# Editing an antibody against a Mycolicibacterium protein

The starting design was an antibody Fv, modelled against a pyridoxamine 5'-phosphate oxidase N-terminal domain-containing protein from Mycolicibacterium.

Target sequence: MTSFDELALTNFLRRNHRAFLFCRDAAGHPIGYAMRTLTYESGGLYFATYTKSAKVGHLRADPEAACVVKSEDGASWASVRGRVEIYRPCPTEIARILARSSPEVRVPDSVAAKVRDRLLSGKRSFIRLDVEEACAHG

Starting design: VH: EVQLVESGGGLVQPGGSLRLSCAASGFNFSLVWFSWVRQAPGKGPEWVANINQNGSTIHYVDSVKGRFTISRDNAKNSLYLQMNSLRAEDTAVYYCARGRLFRGRIFYWGQGTLVTVSS VL: DIQMTQSPSSLSASVGDRVTVTCRASEFVFRALNWYQQKPGKAPKVLIYAISLLKSGVPSRFSGSGSGTDFTLTISSLQPEDFATYYCQQDDRYPLTFGQGTKLEIK

Predicted structure:
């Protein structure tokens, strides 16, 4: 049984953003999406996605989800699961979550501004996976 | 069918010691974090300490650091709180508490055991 | 430390009423906000975690909302079994902290 270090998981999830998010479709079958995480904060793994996307529809119908986050070299990964919230964040939460993104994953200011504007308008939503179980590999 | 049963509470004088125990059943004890949470009469709950699966990570509220020690025995499915140098403000019902993966939210509470610190 | 302040401290209401309890954190909380119900002589039980996620078996008349520092528990139509004390709790940072409680009483 692998022991689990909360600090090590937090550091891994804050530094690595390549992810695969798994949920259930309308028929109850597994379906997966390639995603990039924003950050991990207070037990939540954060994503931004278009509000009208198919994955949002699936997750609203069944919020149980799993996610695998990989290191850039693919040698290490973490598997997490729990329940998802989908919501329109307030401006303060947008600013704080975006500021927590790894400095090594920089985007142009114009791209960052577009993501922020779409979150403020509701065209994009936060997906927050509330992590209830995790294991680490690597 | 999760069960958490606390014992070891009682009346003790200031400066004294008590050891609380929590016997757990109905789940795999070794896979989960545990907490102690206390509630003084007429007050809200106060988180006291938690401990991870193998005891390598432990946290305490500042008011009990150096006086209280949380520990666990996975072979006996038991959680412990050693309380030394007890003070009147430690008077409370003490709950054994189980979360899920980490820390902090408590999905299962025991029935509690009363600790009274009084001269 | 993050201080959690609930209001009101007590509230009288009738069966069927819509009831709202608020909780304010002294610092920003990243959705790690939980709600507990406690009846006299009993341990607390979790109702809602992560602001809005309903624990399995909790009636849908309970809901949670809020963000940042301001959070709300709502009971849409009060039932006789809902008369209890309600506590919010943050698990964003150590030390984990609870509000002082809101006692909901029958009018």
């Amino acid at each position: 049984m692998t022991s689990f270090d909360e600090l090590a998981l937090t550091n891994f999830l804050r530094r690595n953003h390549r992810a695969f998010l798994f949920c259930r479709d309308a028929a109850g079958h597994p379906i997966g999406y390639a995603m990039r995480t924003l950050t991990y904060e207070s037990g939540g793994l954060y994503f931004a996605t278009y509000t009208k996307s198919a994955k949002v529809g699936h997750l609203r119908a069944d919020p149980e989800a799993a996610c695998v986050v990989k290191s850039e070299d693919g040698a290490s990964w973490a598997s997490v699961r729990g329940r998802v919230e989908i919501y329109r964040p307030c401006p303060t939460e947008i600013a704080r979550i975006l500021a927590r993104s790894s400095p090594e994953v920089r985007v142009p200011d114009s791209v960052a501004a577009k993501v922020r504007d779409r979150l403020l308008s509701g065209k994009r939503s936060f997906i927050r996976l509330d992590v209830e179980e995790a294991c680490a590999h690597g | 069918e999760v069960q958490l049963v606390e014992s070891g509470g009682g009346l003790v004088q200031p400066g004294g010691s008590l050891r609380l125990s929590c016997a757990a059943s109905g789940f795999n004890f070794s896979l989960v974090w545990f907490s102690w949470v206390r509630q003084a009469p007429g007050k809200g709950p106060e988180w006291v300490a938690n401990i991870n699966q193998n005891g390598s990570t432990i946290h305490y509220v500042d008011s009990v650091k150096g006086r209280f020690t949380i520990s666990r025995d996975n072979a006996k499915n038991s959680l412990y709180l050693q309380m030394n140098s007890l003070r009147a403000e430690d008077t409370a019902v003490y709950y054994c508490a189980r979360g899920r993966l980490f820390r902090g939210r408590i999905f299962y509470w025991g029935q509690g055991t009363l600790v009274t610190v009084s001269s | 430390d993050i201080q959690m302040t609930q209001s009101p401290s007590s509230l009288s209401a009738s069966v069927g009423d819509r009831v709202t309890v608020t909780c304010r954190a002294s610092e920003f909380v990243f959705r790690a906000l939980n709600w507990y119900q406690q009846k006299p002589g009993k341990a607390p039980k979790v109702l809602i975690y992560a602001i809005s996620l309903l624990k399995s078996g909790v009636p849908s008349r309970f809901s949670g909302s809020g963000s940042g520092t301001d959070f709300t528990l709502t009971i849409s139509s009060l039932q006789p079994e809902d008369f209890a004390t309600y506590y919010c709790q943050q698990d964003d940072r150590y030390p984990l902290t609870f509000g002082q409680g809101t006692k909901l009483e029958i009018k």

Residues are numbered sequentially along each chain, and antibody residues are labelled VH or VL. Every structure and binding outcome here was computed, not measured.

CDR-H3 reached from the target's N-terminal region to the strand carrying D130 and E132. CDR-L1 lay against the target helix bearing T92, E93, R96 and I97, while CDR-L2 met target strand residues R83 and E85. Each trial edited the best design so far, called the template.

## Trial 1: VH W33->F, VL F28->L and VL Y49->D

This variant was predicted to bind far less tightly than the template. VH W33 had grazed target E6, VL F28 had rested on the target helix, and VL Y49 had hydrogen-bonded to target R83 and E132. The variant could not be placed reliably, and no single edit could be blamed.

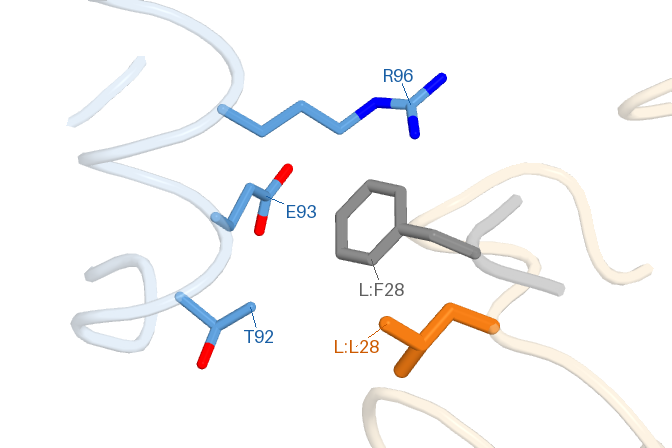
VL F28->L near target T92, E93 and R96, with the old side chain gray, the new one orange and target residues blue. The close-ups each come from a single predicted structure, whose polar contacts are dashed; the text counts only contacts that most of the models share.

## Trial 2: VH F102->E, VL R31->H and VL L54->V

These edits greatly weakened predicted binding, leaving the pose uncertain. VH F102 had lain against target F4, E6 and L9, VL R31 had formed a salt bridge with target E85, and the VL L54 backbone had hydrogen-bonded to target R83. Glutamate near target E6 may have been repelled, though that edit was not tested alone.

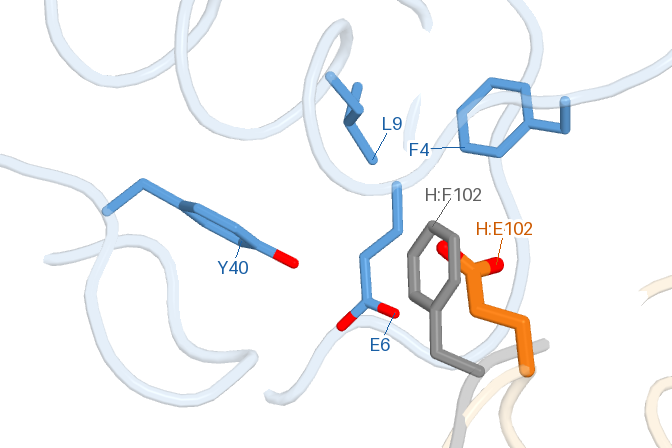
VH F102->E, overlaid on the template's pose, near target F4, E6, L9 and Y40.

## Trial 3: VH L31->F

The predicted effect on binding was about neutral. In CDR-H1, phenylalanine touched target M1 just as leucine had, so the larger side chain apparently found little extra to grip.

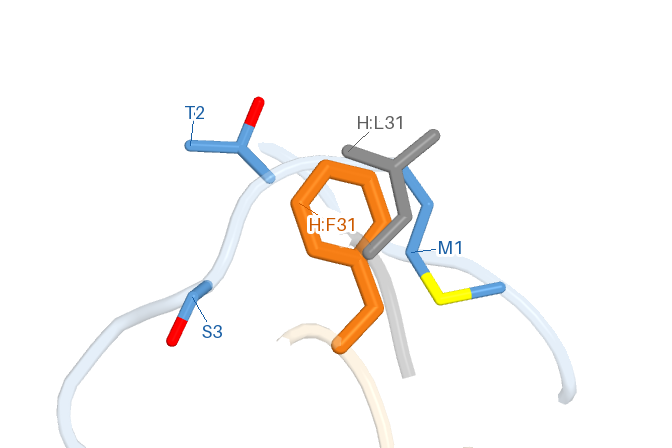
VH L31->F beside target M1, T2 and S3.

## Trial 4: VH W33->R, VL F28->Y and VL R31->V

Honestly, this mutant looked like a big step backward in the predictions. It altered residues that had met target E6, the helix and E85, respectively. Valine could not keep arginine's salt bridge, but without a dependable pose the cause stayed open.

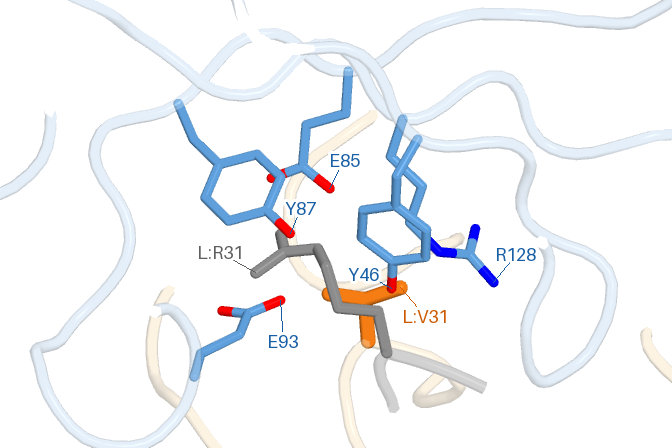
VL R31->V near target Y46, E85, Y87, E93 and R128.

## Trial 5: VL F28->R

This variant was expected to bind much less tightly than the template, and had no convincing pose. The phenyl ring had covered target T92, E93 and R96. Arginine probably replaced that nonpolar surface poorly, and may have been repelled by target R96.

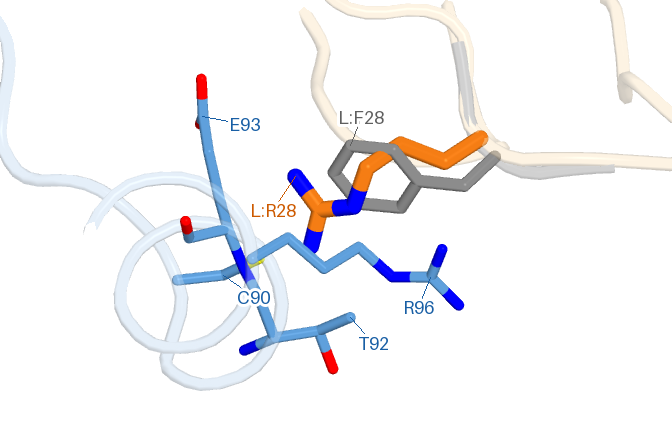
VL F28->R, overlaid on the template's pose, near target C90, T92, E93 and R96.

## Trial 6: VL R31->K

The edit sharply weakened predicted binding, and the complex became uncertain. Besides pairing with target E85, this CDR-L1 arginine had pressed against target Y87, E93 and R128. Lysine kept the charge, suggesting that arginine's reach or flat guanidinium group mattered.

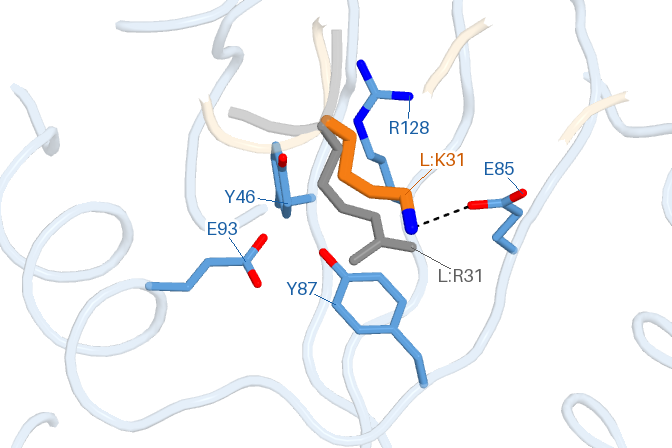
VL R31->K near target Y46, E85, Y87, E93 and R128.

## Trial 7: VL R31->M

The computed effect on binding was strongly unfavorable, with no reliable placement. Methionine offered a long side chain for packing but no charge for target E85. Taken with lysine, this suggested that the site needed both arginine's shape and its charge.

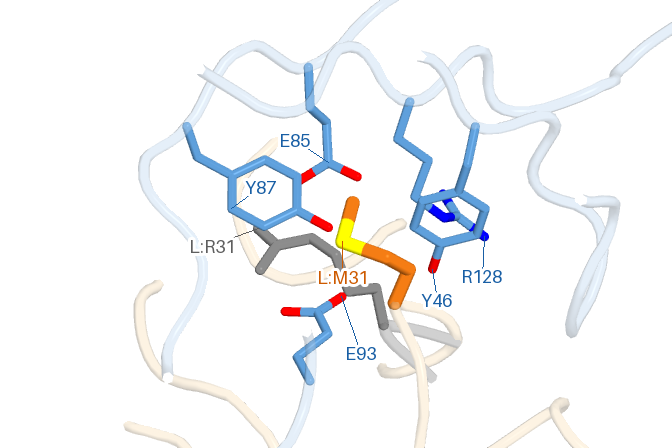
VL R31->M, overlaid on the template's pose, near target Y46, E85, Y87, E93 and R128.

## Trial 8: VH L101->Y, VL F30->Q and VL R31->L

In the predictions, this mutant looked like a major setback. VH L101 had touched target E132, E133 and A134, and VL F30 had touched target E41, R96 and I97. No trustworthy pose emerged. Losing VL R31 might have been enough, so little was learned about the other edits.

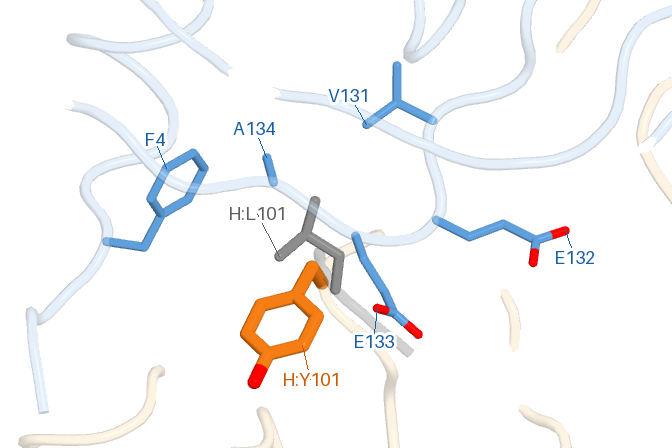
VH L101->Y, overlaid on the template's pose, near target F4 and V131 through A134.

## Trial 9: VH R103->P

This variant was predicted to bind far more weakly than the template, and its position was unresolved. Proline removed a salt bridge to target E6 and may also have distorted CDR-H3 by restricting its backbone.

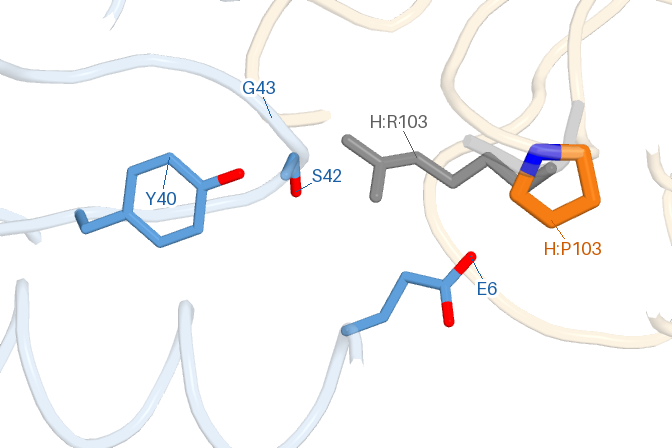
VH R103->P near target E6, Y40, S42 and G43.

## Trial 10: VL F30->L

The edit improved predicted binding. Leucine kept the ring's contacts with target E41, R96 and I97 and added E93. Elsewhere, VL D92 gained a salt bridge to target R96 and VL L53 reached target D130, while VH L101 left target A134. The smaller hydrophobic side chain perhaps let the light chain settle more snugly. This became the template.

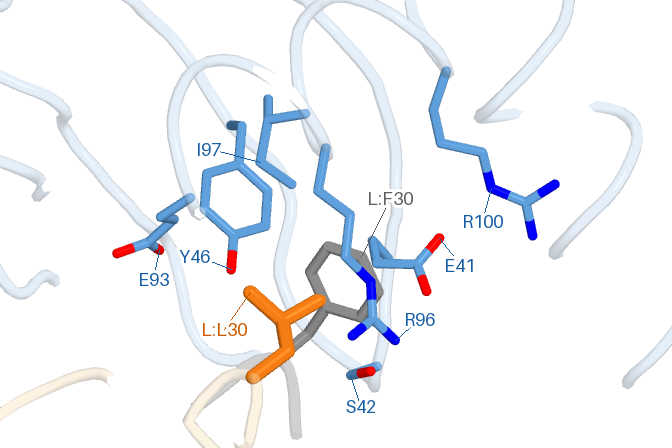
VL F30->L among target E41, S42, Y46, E93, R96, I97 and R100.

## Trial 11: VH G99->H, VL A32->N and VL Y94->L

The computed effect on binding was strongly favorable. None of the old residues had steadily touched the target, and neither did VH H99 or VL L94. VL N32, however, hydrogen-bonded to target R128 and the backbone of target S42, as an amide can and alanine's methyl group cannot. That made it a plausible contributor, though it was never tested alone. All three edits were carried forward.

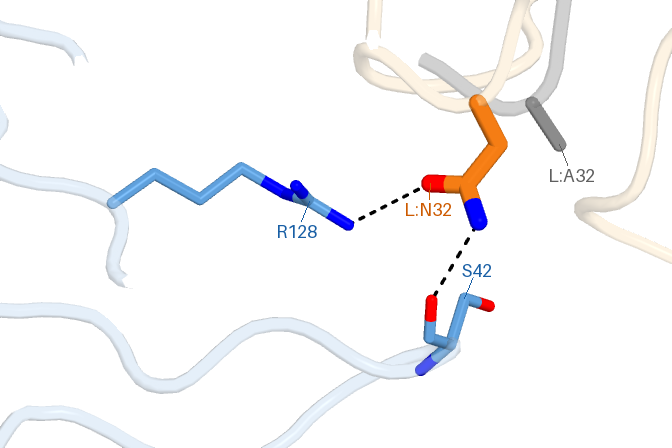
VL A32->N with target S42 and R128.

## Trial 12: VL Y49->E

Honestly, this mutant looked like an improvement in predicted binding. In the template, this framework tyrosine had rested on target D130. Glutamate instead formed a salt bridge with target R83. That gain apparently outweighed sitting near acidic target D130 and E132, and the loss of a salt bridge between VH R100 and target D130. The edit joined the template.

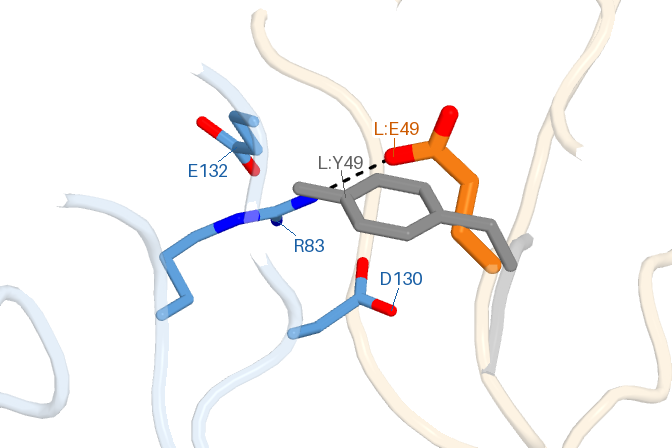
VL Y49->E near target R83, D130 and E132.

## Trial 13: VH L101->I, VH R103->G and VL A50->L

This variant was expected to bind less tightly than the template. VH I101 added target E132 and E133 to leucine's contact with V131, and VL L50 pressed on target E85 and D130, which alanine had only brushed. But VH G103 traded the salt bridge to target E6 for a backbone hydrogen bond, and VL R31 and N32 both let go of target R128. Those polar losses may have outweighed the added packing.

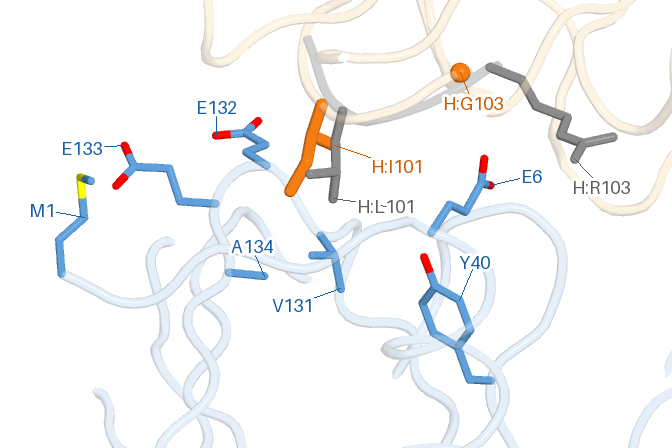
VH L101->I and VH R103->G near target M1, E6, Y40 and V131 through A134.

## Trial 14: VH F102->Y

The edit had little effect on predicted binding. The ring moved from target D5, E6 and L9 to S42 and G43. VH L101 took up target E6 and L9, perhaps compensating. The template stayed unchanged.

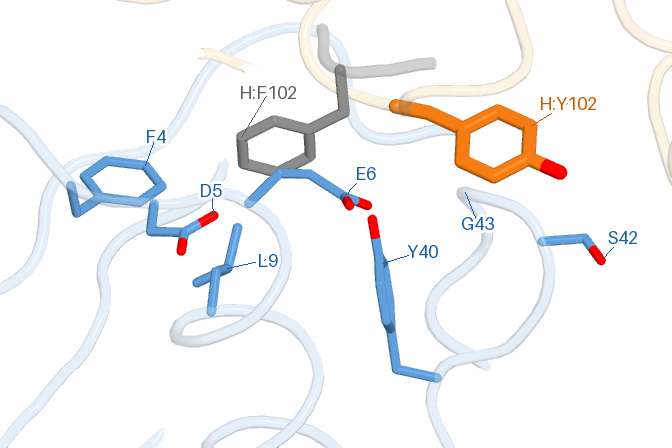
VH F102->Y near target F4, D5, E6, L9, Y40, S42 and G43.

## Trial 15: VL F28->Y

The predicted effect on binding was unfavorable. Tyrosine touched target C90, T92 and E93, just as phenylalanine had in the template, so the contacts did not explain the drop.

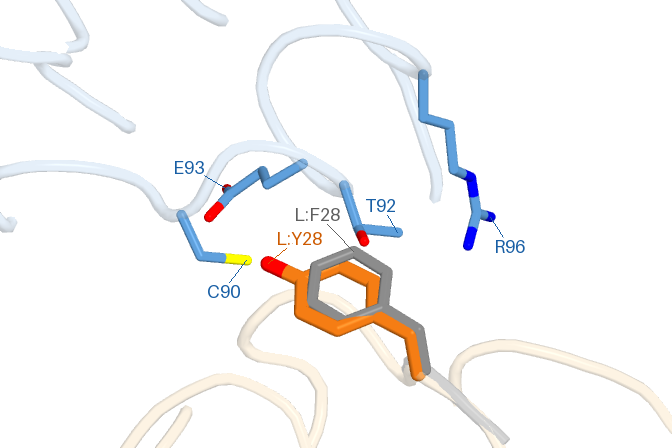
VL F28->Y beside target C90, T92, E93 and R96.

## Trial 16: VL L30->D

This mutant looked like a large step backward for modelled binding. Leucine had nestled against target E41 and R96. Aspartate formed a salt bridge with the latter but put a negative charge beside the former, and VL F28 lost target T92 and E93. Between opposite charges, a nonpolar side chain seemed the better fit.

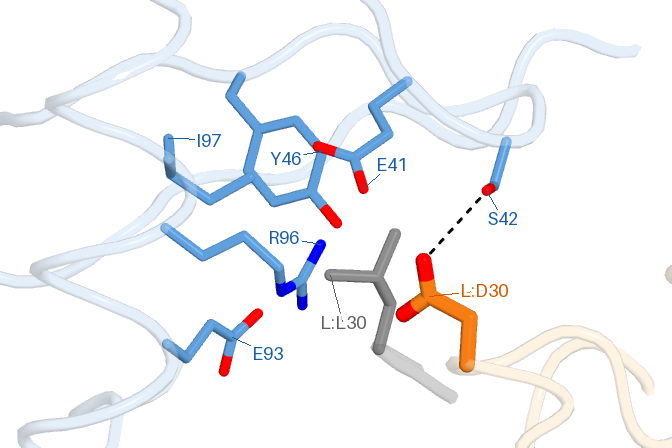
VL L30->D among target E41, S42, Y46, E93, R96 and I97.

## Trial 17: VH R105->Y, VL R31->K and VL L53->E

This variant was predicted to bind far less tightly than the template, with no dependable pose. It removed the arginines that had paired with target D130 and E85, and put an acid where leucine had touched target R83, E85 and D130. VL R31->K had already been costly alone, so the other edits could not be judged separately.

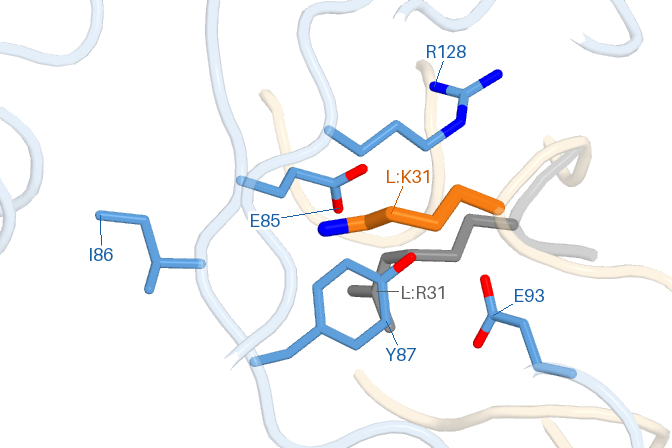
VL R31->K, overlaid on the template's pose, near target E85, I86, Y87, E93 and R128.

## What this target wants

The best design came from trial 12 and carried VH G99->H with VL F30->L, A32->N, Y49->E and Y94->L. It had a confidently modelled interface and was predicted to bind far better than the start.

Final design: VH: EVQLVESGGGLVQPGGSLRLSCAASGFNFSLVWFSWVRQAPGKGPEWVANINQNGSTIHYVDSVKGRFTISRDNAKNSLYLQMNSLRAEDTAVYYCARHRLFRGRIFYWGQGTLVTVSS VL: DIQMTQSPSSLSASVGDRVTVTCRASEFVLRNLNWYQQKPGKAPKVLIEAISLLKSGVPSRFSGSGSGTDFTLTISSLQPEDFATYYCQQDDRLPLTFGQGTKLEIK

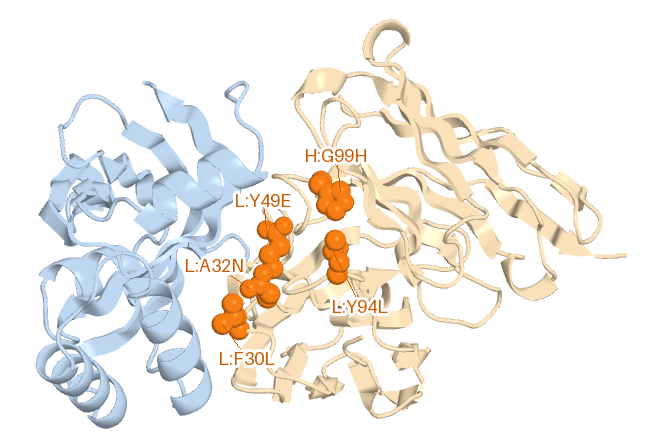
The final complex, with the target pale blue, the binder pale orange and the changed side chains as orange spheres.

The predictions favored arginine at VL 31, facing target E85 and Y87, and at VH 103, facing target E6. Along the target helix they preferred phenylalanine at VL 28 and leucine at VL 30. They also favored glutamate at VL 49, opposite target R83. Asparagine at VL 32, linking target S42 and R128, looked useful, though that evidence was shared with two other edits. VH 31 tolerated leucine or phenylalanine, and VH 102 either phenylalanine or tyrosine.

The predictions argued against replacing VL R31, even with lysine, and against proline at VH 103, arginine or tyrosine at VL 28, and aspartate at VL 30. On this charged surface, a new salt bridge was not enough to forecast a gain: the neighboring charges and the packing given up appeared to matter too.